The target was a PemK/MazF family toxin from a type II toxin-antitoxin system of the Microgenomates group. Its binding site combined strands, neighbouring loops and the C-terminal helix, and presented aromatic and aliphatic side chains among polar groups.

Target sequence: MPMRWRPTLLRERKMYKAGDIYLTKFHPSYGDELKKFRPCVVLFDQIDSRFVTIVPLTSQAKIHYPTAEFILKPTSTNNLEKSSLLLCWYLQSFDKKRLQKKLGELDKSDLLKLRSSLKQLLI

The starting design was a helical minibinder of 79 residues: MVEELRRDFEKAKAKKDPPKKFVAINITHQNAEDLSYKLEQAEDTPEVRKALKEAKALAKEVGKYLLAFQKEQMRKNNQ

The two are predicted to dock like this:
């Protein structure tokens, strides 16, 4: 019988938008000092892949790479509890099922900073 | 396609700037993982099986290198 496209398949396809902030489940391989769950920013959704590319947030404030890291302050849009360091260079490819709960989104100015940093890192 | 990704891996390892090197290696890893995933969905032929084996081997090799690099960067961040 011919296969028909089902609306459910198209509707249930999860799409992750650049700048989305998700509570994300980490592997124990980073030891116990890393929490099982920490906020991460989505860079891009690899369409037709089970993977998504993210960069992490850390509570440490020390900048080691000034062109590749910057501070995010809490806002009503990003819903962060405290100032966090965005590691723009620390790309990780995670199975999409690790992204548990959307916390918020980067403000537009912060998303632009992230994109500018990545552009320089890809040269 | 696997040979091209291996060349990308070697180019990435040669980068001097740690953030740029990490990004390049990570992209190579993602591309190898993506290729493996797509080959798993492809028609099961001898050519696909061989390519899949090679893509998975490369993804594992790049992943091990990436993990070692991540651990070193986390150590520096804690100083």

All structures were computed, so every effect on binding is a prediction rather than a measurement.

Binder helix 2 ran from target Tyr65 and Trp89, past Leu91, to the loop at Asp48, Ser49 and Arg50. Helix 3 met target Tyr30, His64, Tyr65, Trp89 and Tyr90. Each step was made on, and compared with, the best design so far, called the template.

The first step, p.Gln30Leu, replaced a helix 2 glutamine that hydrogen-bonded to target Thr53 and lay against Thr53 and Ser93. The substitution was predicted to diminish binding and was not kept. The variant could not be placed reliably on the target, so its contacts were unknown. A leucine side chain cannot form hydrogen bonds, and losing the link to Thr53 was a plausible cost in this template.

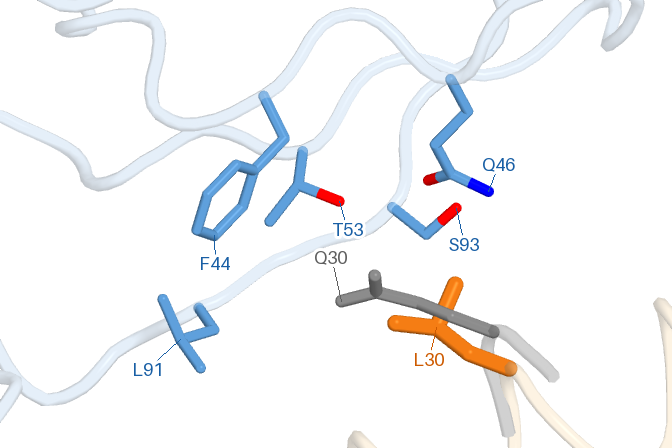
The p.Gln30Leu substitution, with the old side chain in gray, the new one in orange, and target Phe44, Gln46, Thr53, Leu91 and Ser93 in blue. These views use one predicted model apiece and draw its polar contacts as dashes; the description keeps to bonds found in a majority of the models.

In helix 3, p.Met74Gln changed a methionine that rested against target Tyr90. Predicted binding stayed about the same, and the template kept methionine. The glutamine only grazed target Asp32 and Tyr90. Since a polar residue with so little contact served about equally well, the methionine's packing probably contributed little at this stage.

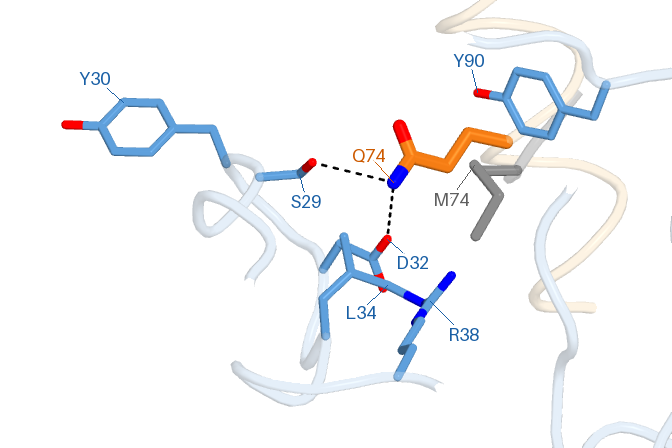
Binder p.Met74Gln near target Tyr30, Asp32 and Tyr90.

The next step paired p.Lys20Leu in helix 2 with p.Asn77Thr in helix 3. Lys20 had touched target Leu121, while Asn77 had both packed against and hydrogen-bonded to target His64. Together they were predicted to diminish binding greatly, and neither was retained. No dependable model of the complex emerged. Threonine branches close to the backbone and might not have reached His64, but the step could not separate that effect from the loss of the lysine.

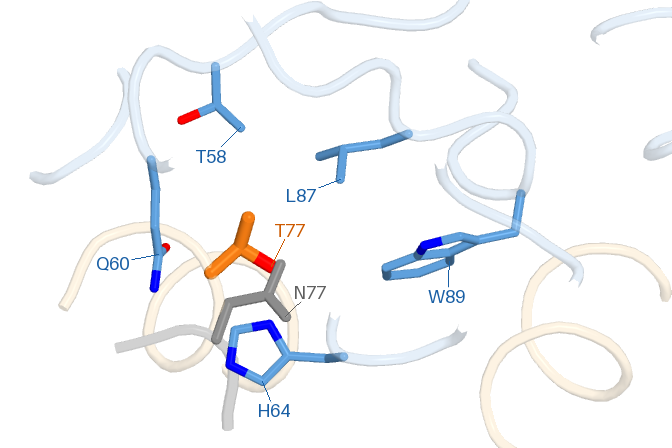
The p.Asn77Thr substitution beside target His64, Leu87 and Trp89.

Opposite ends of the helix 2 contact surface were changed by p.Pro19Lys and p.Tyr37Asp. Pro19 had sat against target Tyr65 and Trp89, and Tyr37 against target Asp48, Ser49 and Arg50. Predicted binding diminished sharply, so the template stood. The variant's position on the target was uncertain. Either substitution could have been responsible: one put a flexible, charged chain where a compact ring had met aromatic residues, and the other replaced a broad ring with a negative charge near target Asp48.

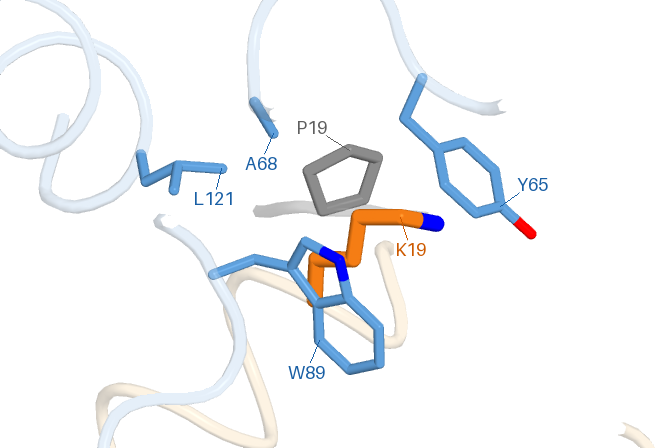
Binder p.Pro19Lys among target Tyr65, Ala68, Trp89 and Leu121.

With p.Ser36Val, the change fell on a helix 2 serine that had no consistent contact with the target. It was predicted to leave binding essentially unchanged and was not carried forward. Valine made no consistent contact either, so its extra nonpolar surface presumably had nothing on the target to bury itself against.

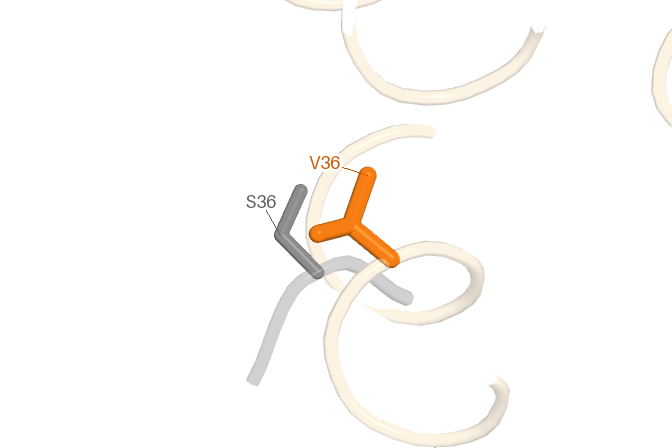
The p.Ser36Val substitution, with no target residue close enough to be drawn.

The substitution p.Phe22Ser removed a helix 2 aromatic ring that lay against target Trp89, Tyr90 and Leu91. It was predicted to boost binding greatly, and the variant became the template. Ser22 still touched Trp89 and now hydrogen-bonded to its backbone. Elsewhere, binder Pro19 gained contact with target Leu121, Val23 exchanged target Trp89 for Leu122, and Gln70 reached target Trp89. The bulky ring had probably kept the helices from settling, whereas a small polar residue could approach the target's main chain. A side chain can touch several residues and still fit poorly.

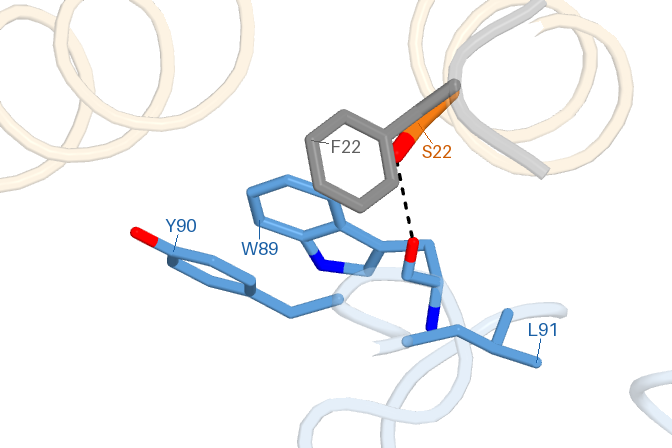
Binder p.Phe22Ser against target Trp89, Tyr90 and Leu91.

On the Ser22 template, p.Gln70Ser shortened a helix 3 residue that packed against target Trp89 and Tyr90 and hydrogen-bonded to Gln92 and the backbone of Leu91. The prediction was diminished binding, and glutamine stayed. Serine kept only the Tyr90 contact, and binder Asn77 lost its packing against target Tyr65. Although polar, serine was probably too short to reach the glutamine's partners.

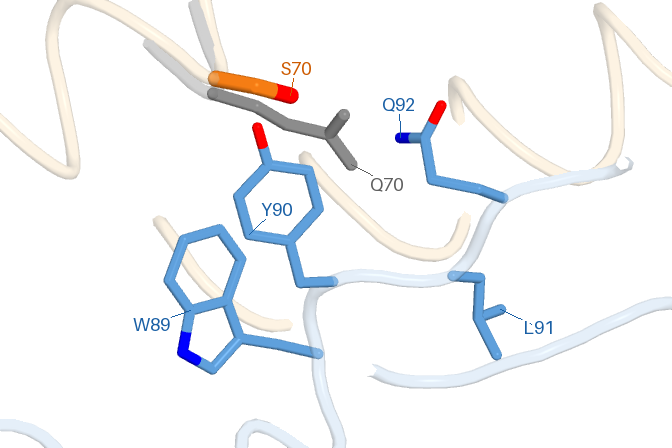
The p.Gln70Ser substitution with target Trp89, Tyr90, Leu91 and Gln92.

Next, p.Lys20Leu was made alone, replacing the helix 2 lysine that touched target Leu121. This was predicted to diminish binding and was set aside. Leucine also touched Leu121, but neighbouring binder Pro19 no longer did. Lysine offers a nonpolar stem with a charged tip, a combination that may have suited the nearby C terminus of the target better than a branched hydrocarbon.

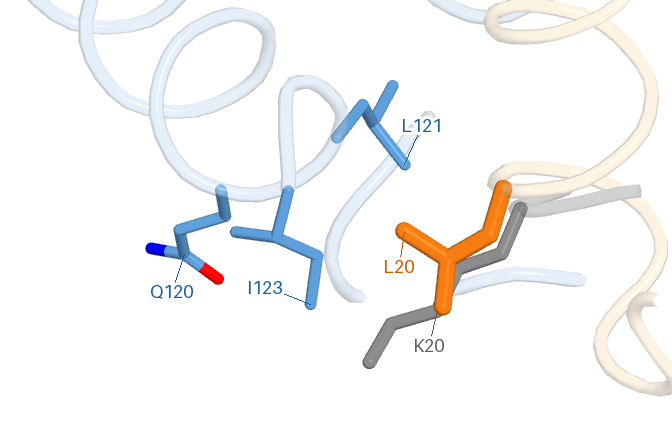
Binder p.Lys20Leu near target Gln120, Leu121 and Ile123.

Two polar residues were exchanged together in p.Ser22Met and p.Gln73Ala. Both had touched target Trp89, with Ser22 hydrogen-bonding to its backbone and Gln73, in helix 3, to target Tyr65. The pair was predicted to diminish binding severely and was discarded. Met22 still touched Trp89, and Ala73 touched Trp89 and Tyr90, but both hydrogen bonds were gone. So were those from binder Gln70 to target Gln92 and from the binder Asn77 backbone to target His64. Packing apparently could not replace this polar network, though the share of each substitution was unresolved.

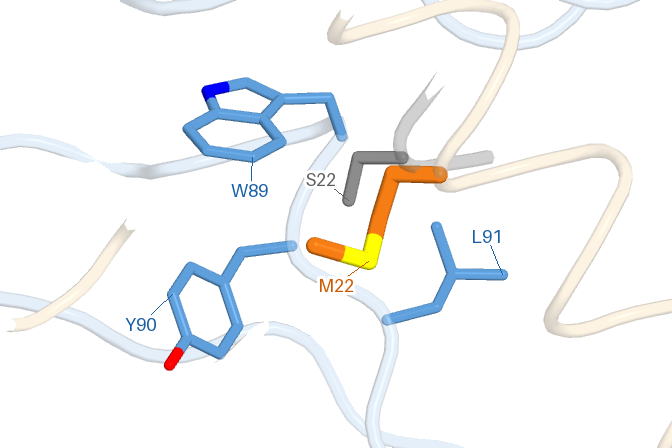
The p.Ser22Met substitution beside target Trp89, Tyr90 and Leu91.

Farther along helix 2, p.Glu33Leu replaced a glutamate that had no stable partner on the target. The substitution was predicted to boost binding, and Leu33 joined Ser22 in the template. The leucine packed against target Phe51. In addition, binder Asn26 gained a hydrogen bond to target Ser93, and binder Lys71 touched the target's own Glu33. Leucine suits both a helix and an aromatic neighbour, so the likely benefit was a wider nonpolar interface.

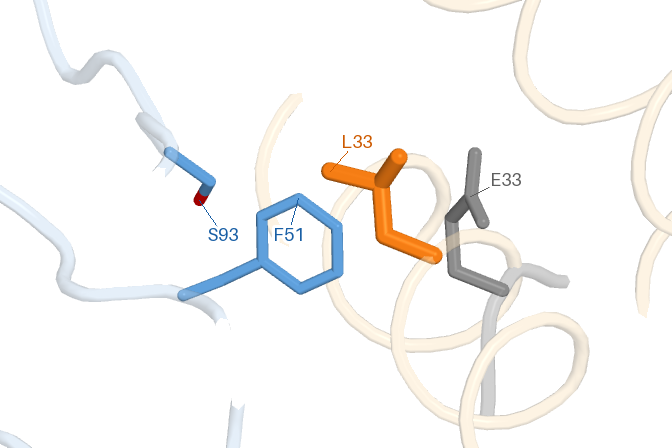
Binder p.Glu33Leu with target Phe51 and Ser93.

The step p.Ser22Asn put an amide in place of the hydroxyl group on the serine that touched target Trp89 and bonded to its backbone. Little change in binding was predicted, and serine remained. Asparagine hydrogen-bonded to the backbones of both Trp89 and Leu91, and binder Gln30 gained a bond to target Ser93. However, binder Gln70 and Lys71 lost their contacts with target Trp89 and Glu33, respectively. The gains and losses may have cancelled, with either small polar residue meeting the main need at this position.

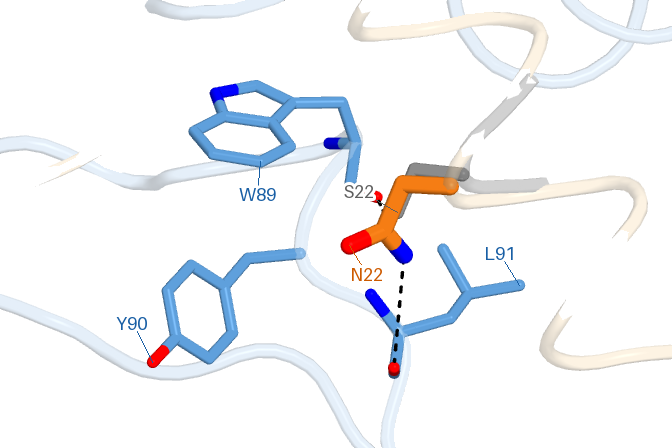
The p.Ser22Asn substitution near target Trp89, Tyr90 and Leu91.

Another step combined p.Glu40Asp in helix 2 with p.Gln73Phe in helix 3. Glu40 had only brushed target Arg50, while Gln73 had hydrogen-bonded to target Tyr65 and lain against Trp89. Binding was predicted to diminish greatly, and the template was unchanged. Asp40 had no lasting target contact. Phe73 touched Tyr65 and Trp89 without the hydrogen bond, and binder Pro19 lost target Leu121. As with alanine at position 73, the missing bond to Tyr65 was a reasonable suspect, but neither replacement had been made alone.

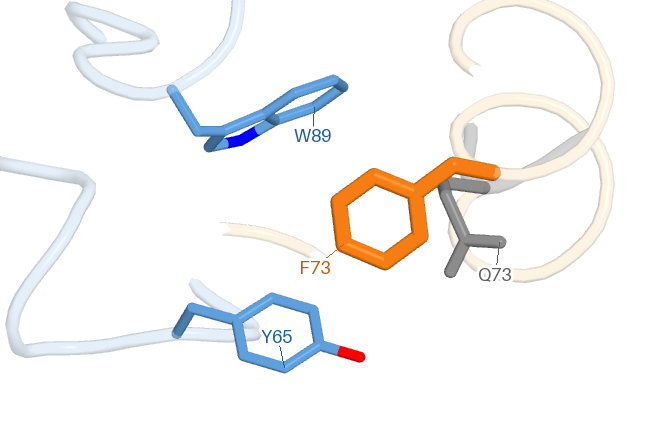
Binder p.Gln73Phe against target Tyr65 and Trp89.

The substitutions p.Gln30Leu and p.Asp34Leu lay one turn apart in helix 2. In this template, Gln30 packed against target Phe44 and no longer bonded to Thr53, while Asp34 made only glancing contact with target Gln46 and Ser49. The pair was predicted to boost binding, and both were carried forward. Leu30 touched target Phe44, Gln46 and Ser93, Leu34 touched Gln46 and Phe51, and binder Tyr37 also reached Phe51.

Together with Leu33, the new leucines probably formed a continuous nonpolar face over the two target phenylalanines. On its own, p.Gln30Leu had diminished predicted binding in the starting design, where it had a hydrogen bond to lose and lacked these leucine neighbours. Context may have changed its effect, or Leu34 may have supplied the gain.

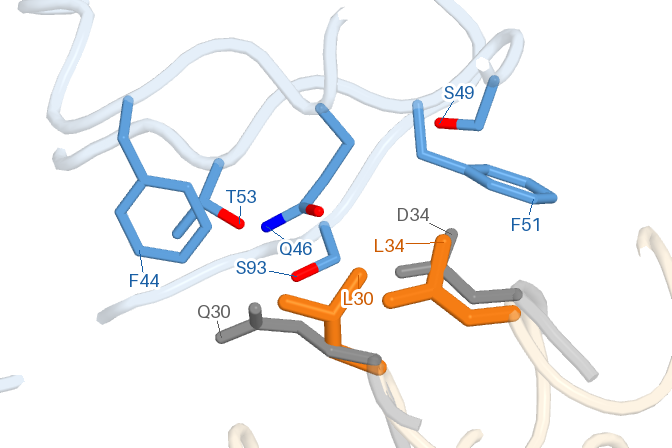
The p.Gln30Leu and p.Asp34Leu substitutions with target Phe44, Gln46, Ser49, Phe51, Thr53 and Ser93.

Within helix 2, p.Ile27Pro replaced an isoleucine that made only slight contact with target Leu122. Predicted binding diminished steeply, and isoleucine was retained. The variant had no trustworthy placement on the target. Proline lacks the backbone amide hydrogen needed inside a helix, so distortion of this central helix was a likelier cause than the loss of one marginal contact.

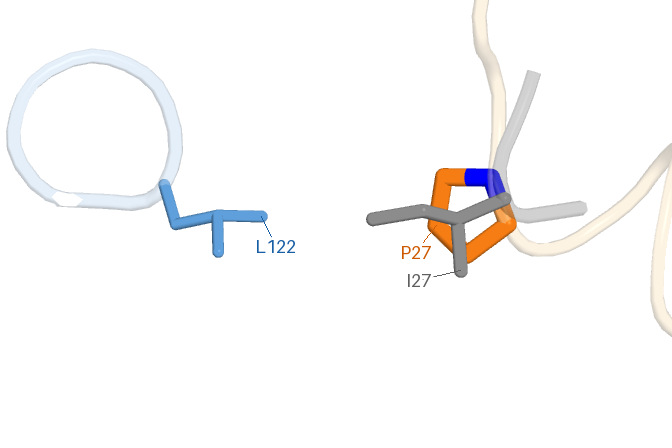
The p.Ile27Pro variant laid onto the earlier design's pose, near target Leu122.

In p.Gln70Val, a branched hydrocarbon replaced the helix 3 glutamine that touched target Trp89 and Tyr90 and bonded to Gln92 and the Leu91 backbone. Valine was predicted to diminish binding and was not adopted. It preserved contact with both aromatic residues but made neither hydrogen bond, and binder Asn77 lost target Tyr65. Serine had offered polarity without reach, and valine offered packing without polarity, which suggested that the position needed a long side chain with a polar end.

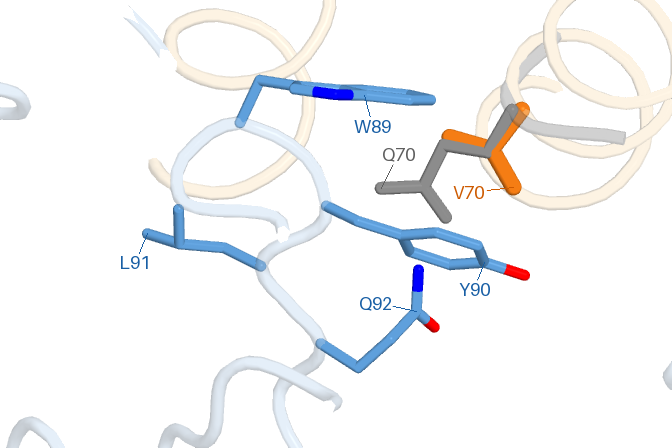
Binder p.Gln70Val beside target Trp89, Tyr90, Leu91 and Gln92.

The substitution p.Ser22Gly removed the side chain that lay against target Trp89 and bonded to its backbone. It was predicted to diminish binding greatly, so serine stayed. Glycine scarcely reached Trp89. Binder Pro18 and Val23 gained contact with that residue, but in helix 3 Gln70 lost it, Gln73 lost its bond to target Tyr65, and Met74 lost target Leu87. Small size alone was evidently insufficient. The serine's hydrogen bond probably helped to position the binder, and glycine's flexibility may also have weakened the helix.

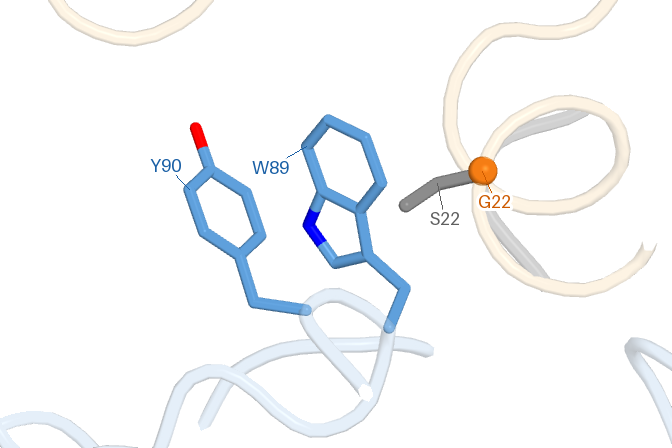
The p.Ser22Gly substitution with target Trp89 and Tyr90.

With p.Gln41Asn, a helix 2 residue that had no regular target contact was shortened by one methylene group. The prediction was greatly diminished binding, and the substitution was dropped. Asparagine had no regular contact either, yet the binder shifted on the target: Leu30 lost target Gln46 and Ser93, and Tyr37 lost target Arg50. Asparagine is less favorable in helices than glutamine, but the contacts at position 41 did not explain the result.

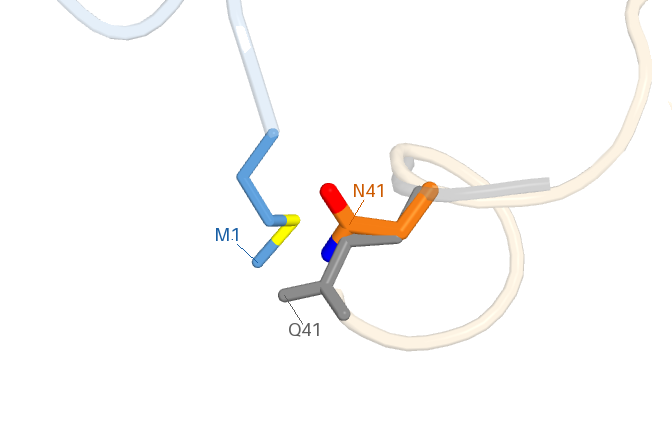
Binder p.Gln41Asn near target Met1, with the old binder laid onto the new pose.

The substitution p.Ser22Asn was then repeated on the template carrying Leu30 and Leu34, where serine still touched target Trp89 and bonded to its backbone. Predicted binding was again about level, and serine was kept. Asparagine preserved both interactions, while binder Pro18 gained target Tyr65 and Gln70 lost target Trp89. Agreement between two templates supported the inference that a compact hydrogen-bonding side chain was what mattered here.

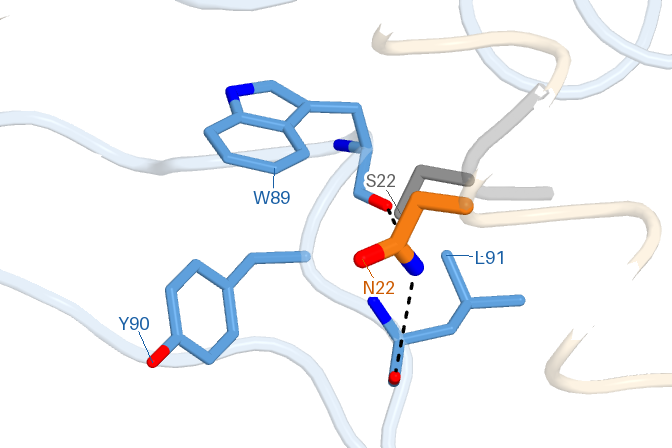
Binder p.Ser22Asn alongside target Trp89, Tyr90 and Leu91.

The step p.Leu33Phe enlarged the helix 2 residue that rested on target Phe51. The aromatic replacement was predicted to diminish binding, and leucine remained. Phe33 still touched Phe51, but binder Leu30 lost its contact with target Gln46. The larger, more rigid ring may have disturbed the neighbouring packing without finding a new partner.

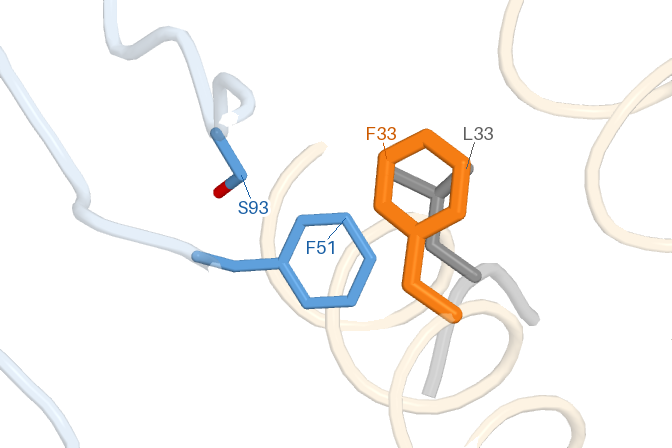
The p.Leu33Phe substitution near target Phe51 and Ser93.

The best design overall carried p.Phe22Ser, p.Gln30Leu, p.Glu33Leu and p.Asp34Leu. Together these were predicted to boost binding greatly over the starting design, and the interface was modelled with confidence.

Final sequence: MVEELRRDFEKAKAKKDPPKKSVAINITHLNALLLSYKLEQAEDTPEVRKALKEAKALAKEVGKYLLAFQKEQMRKNNQ

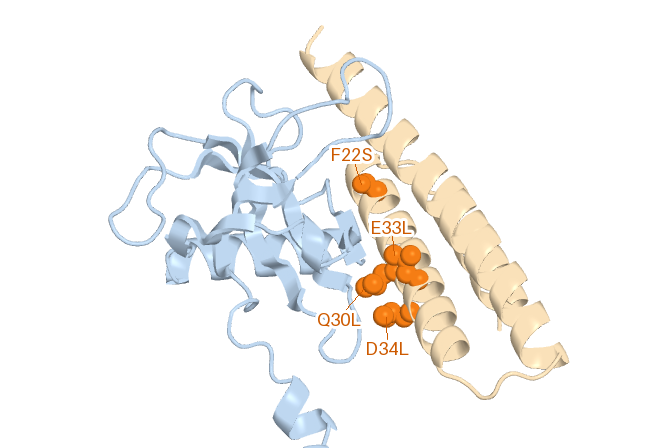
The whole final complex, with the target in pale blue, the binder in pale orange and the side chains that differ from the start as orange spheres.

For this target, the predictions favored a binder with two kinds of contact surface. Around target Trp89 to Gln92, they favored polar side chains of suitable length: serine or asparagine at binder position 22 to bond to the Trp89 backbone, and glutamine at position 70 to reach Gln92 and the Leu91 backbone. Over target Phe44 and Phe51, they favored aliphatic packing, with leucine at binder position 33 and the leucine pair at 30 and 34. Lysine was preferred to leucine at binder position 20, where in the final model it touched target Leu121 and bonded to the Ile123 backbone. Binder Pro19 and Tyr37 supplied ring packing, and Gln73 and Asn77 bonded to target Tyr65 and His64, respectively. All four appeared worth preserving, although they were changed only in paired substitutions.

The predictions disfavored phenylalanine or glycine at binder position 22, shorter side chains at 70, phenylalanine in place of leucine at 33, and proline in the middle of helix 2. Valine at 36 and glutamine at 74 were tolerated in the starting design, but asparagine at 41 was strongly disfavored, so a position without target contacts could not be assumed free to change.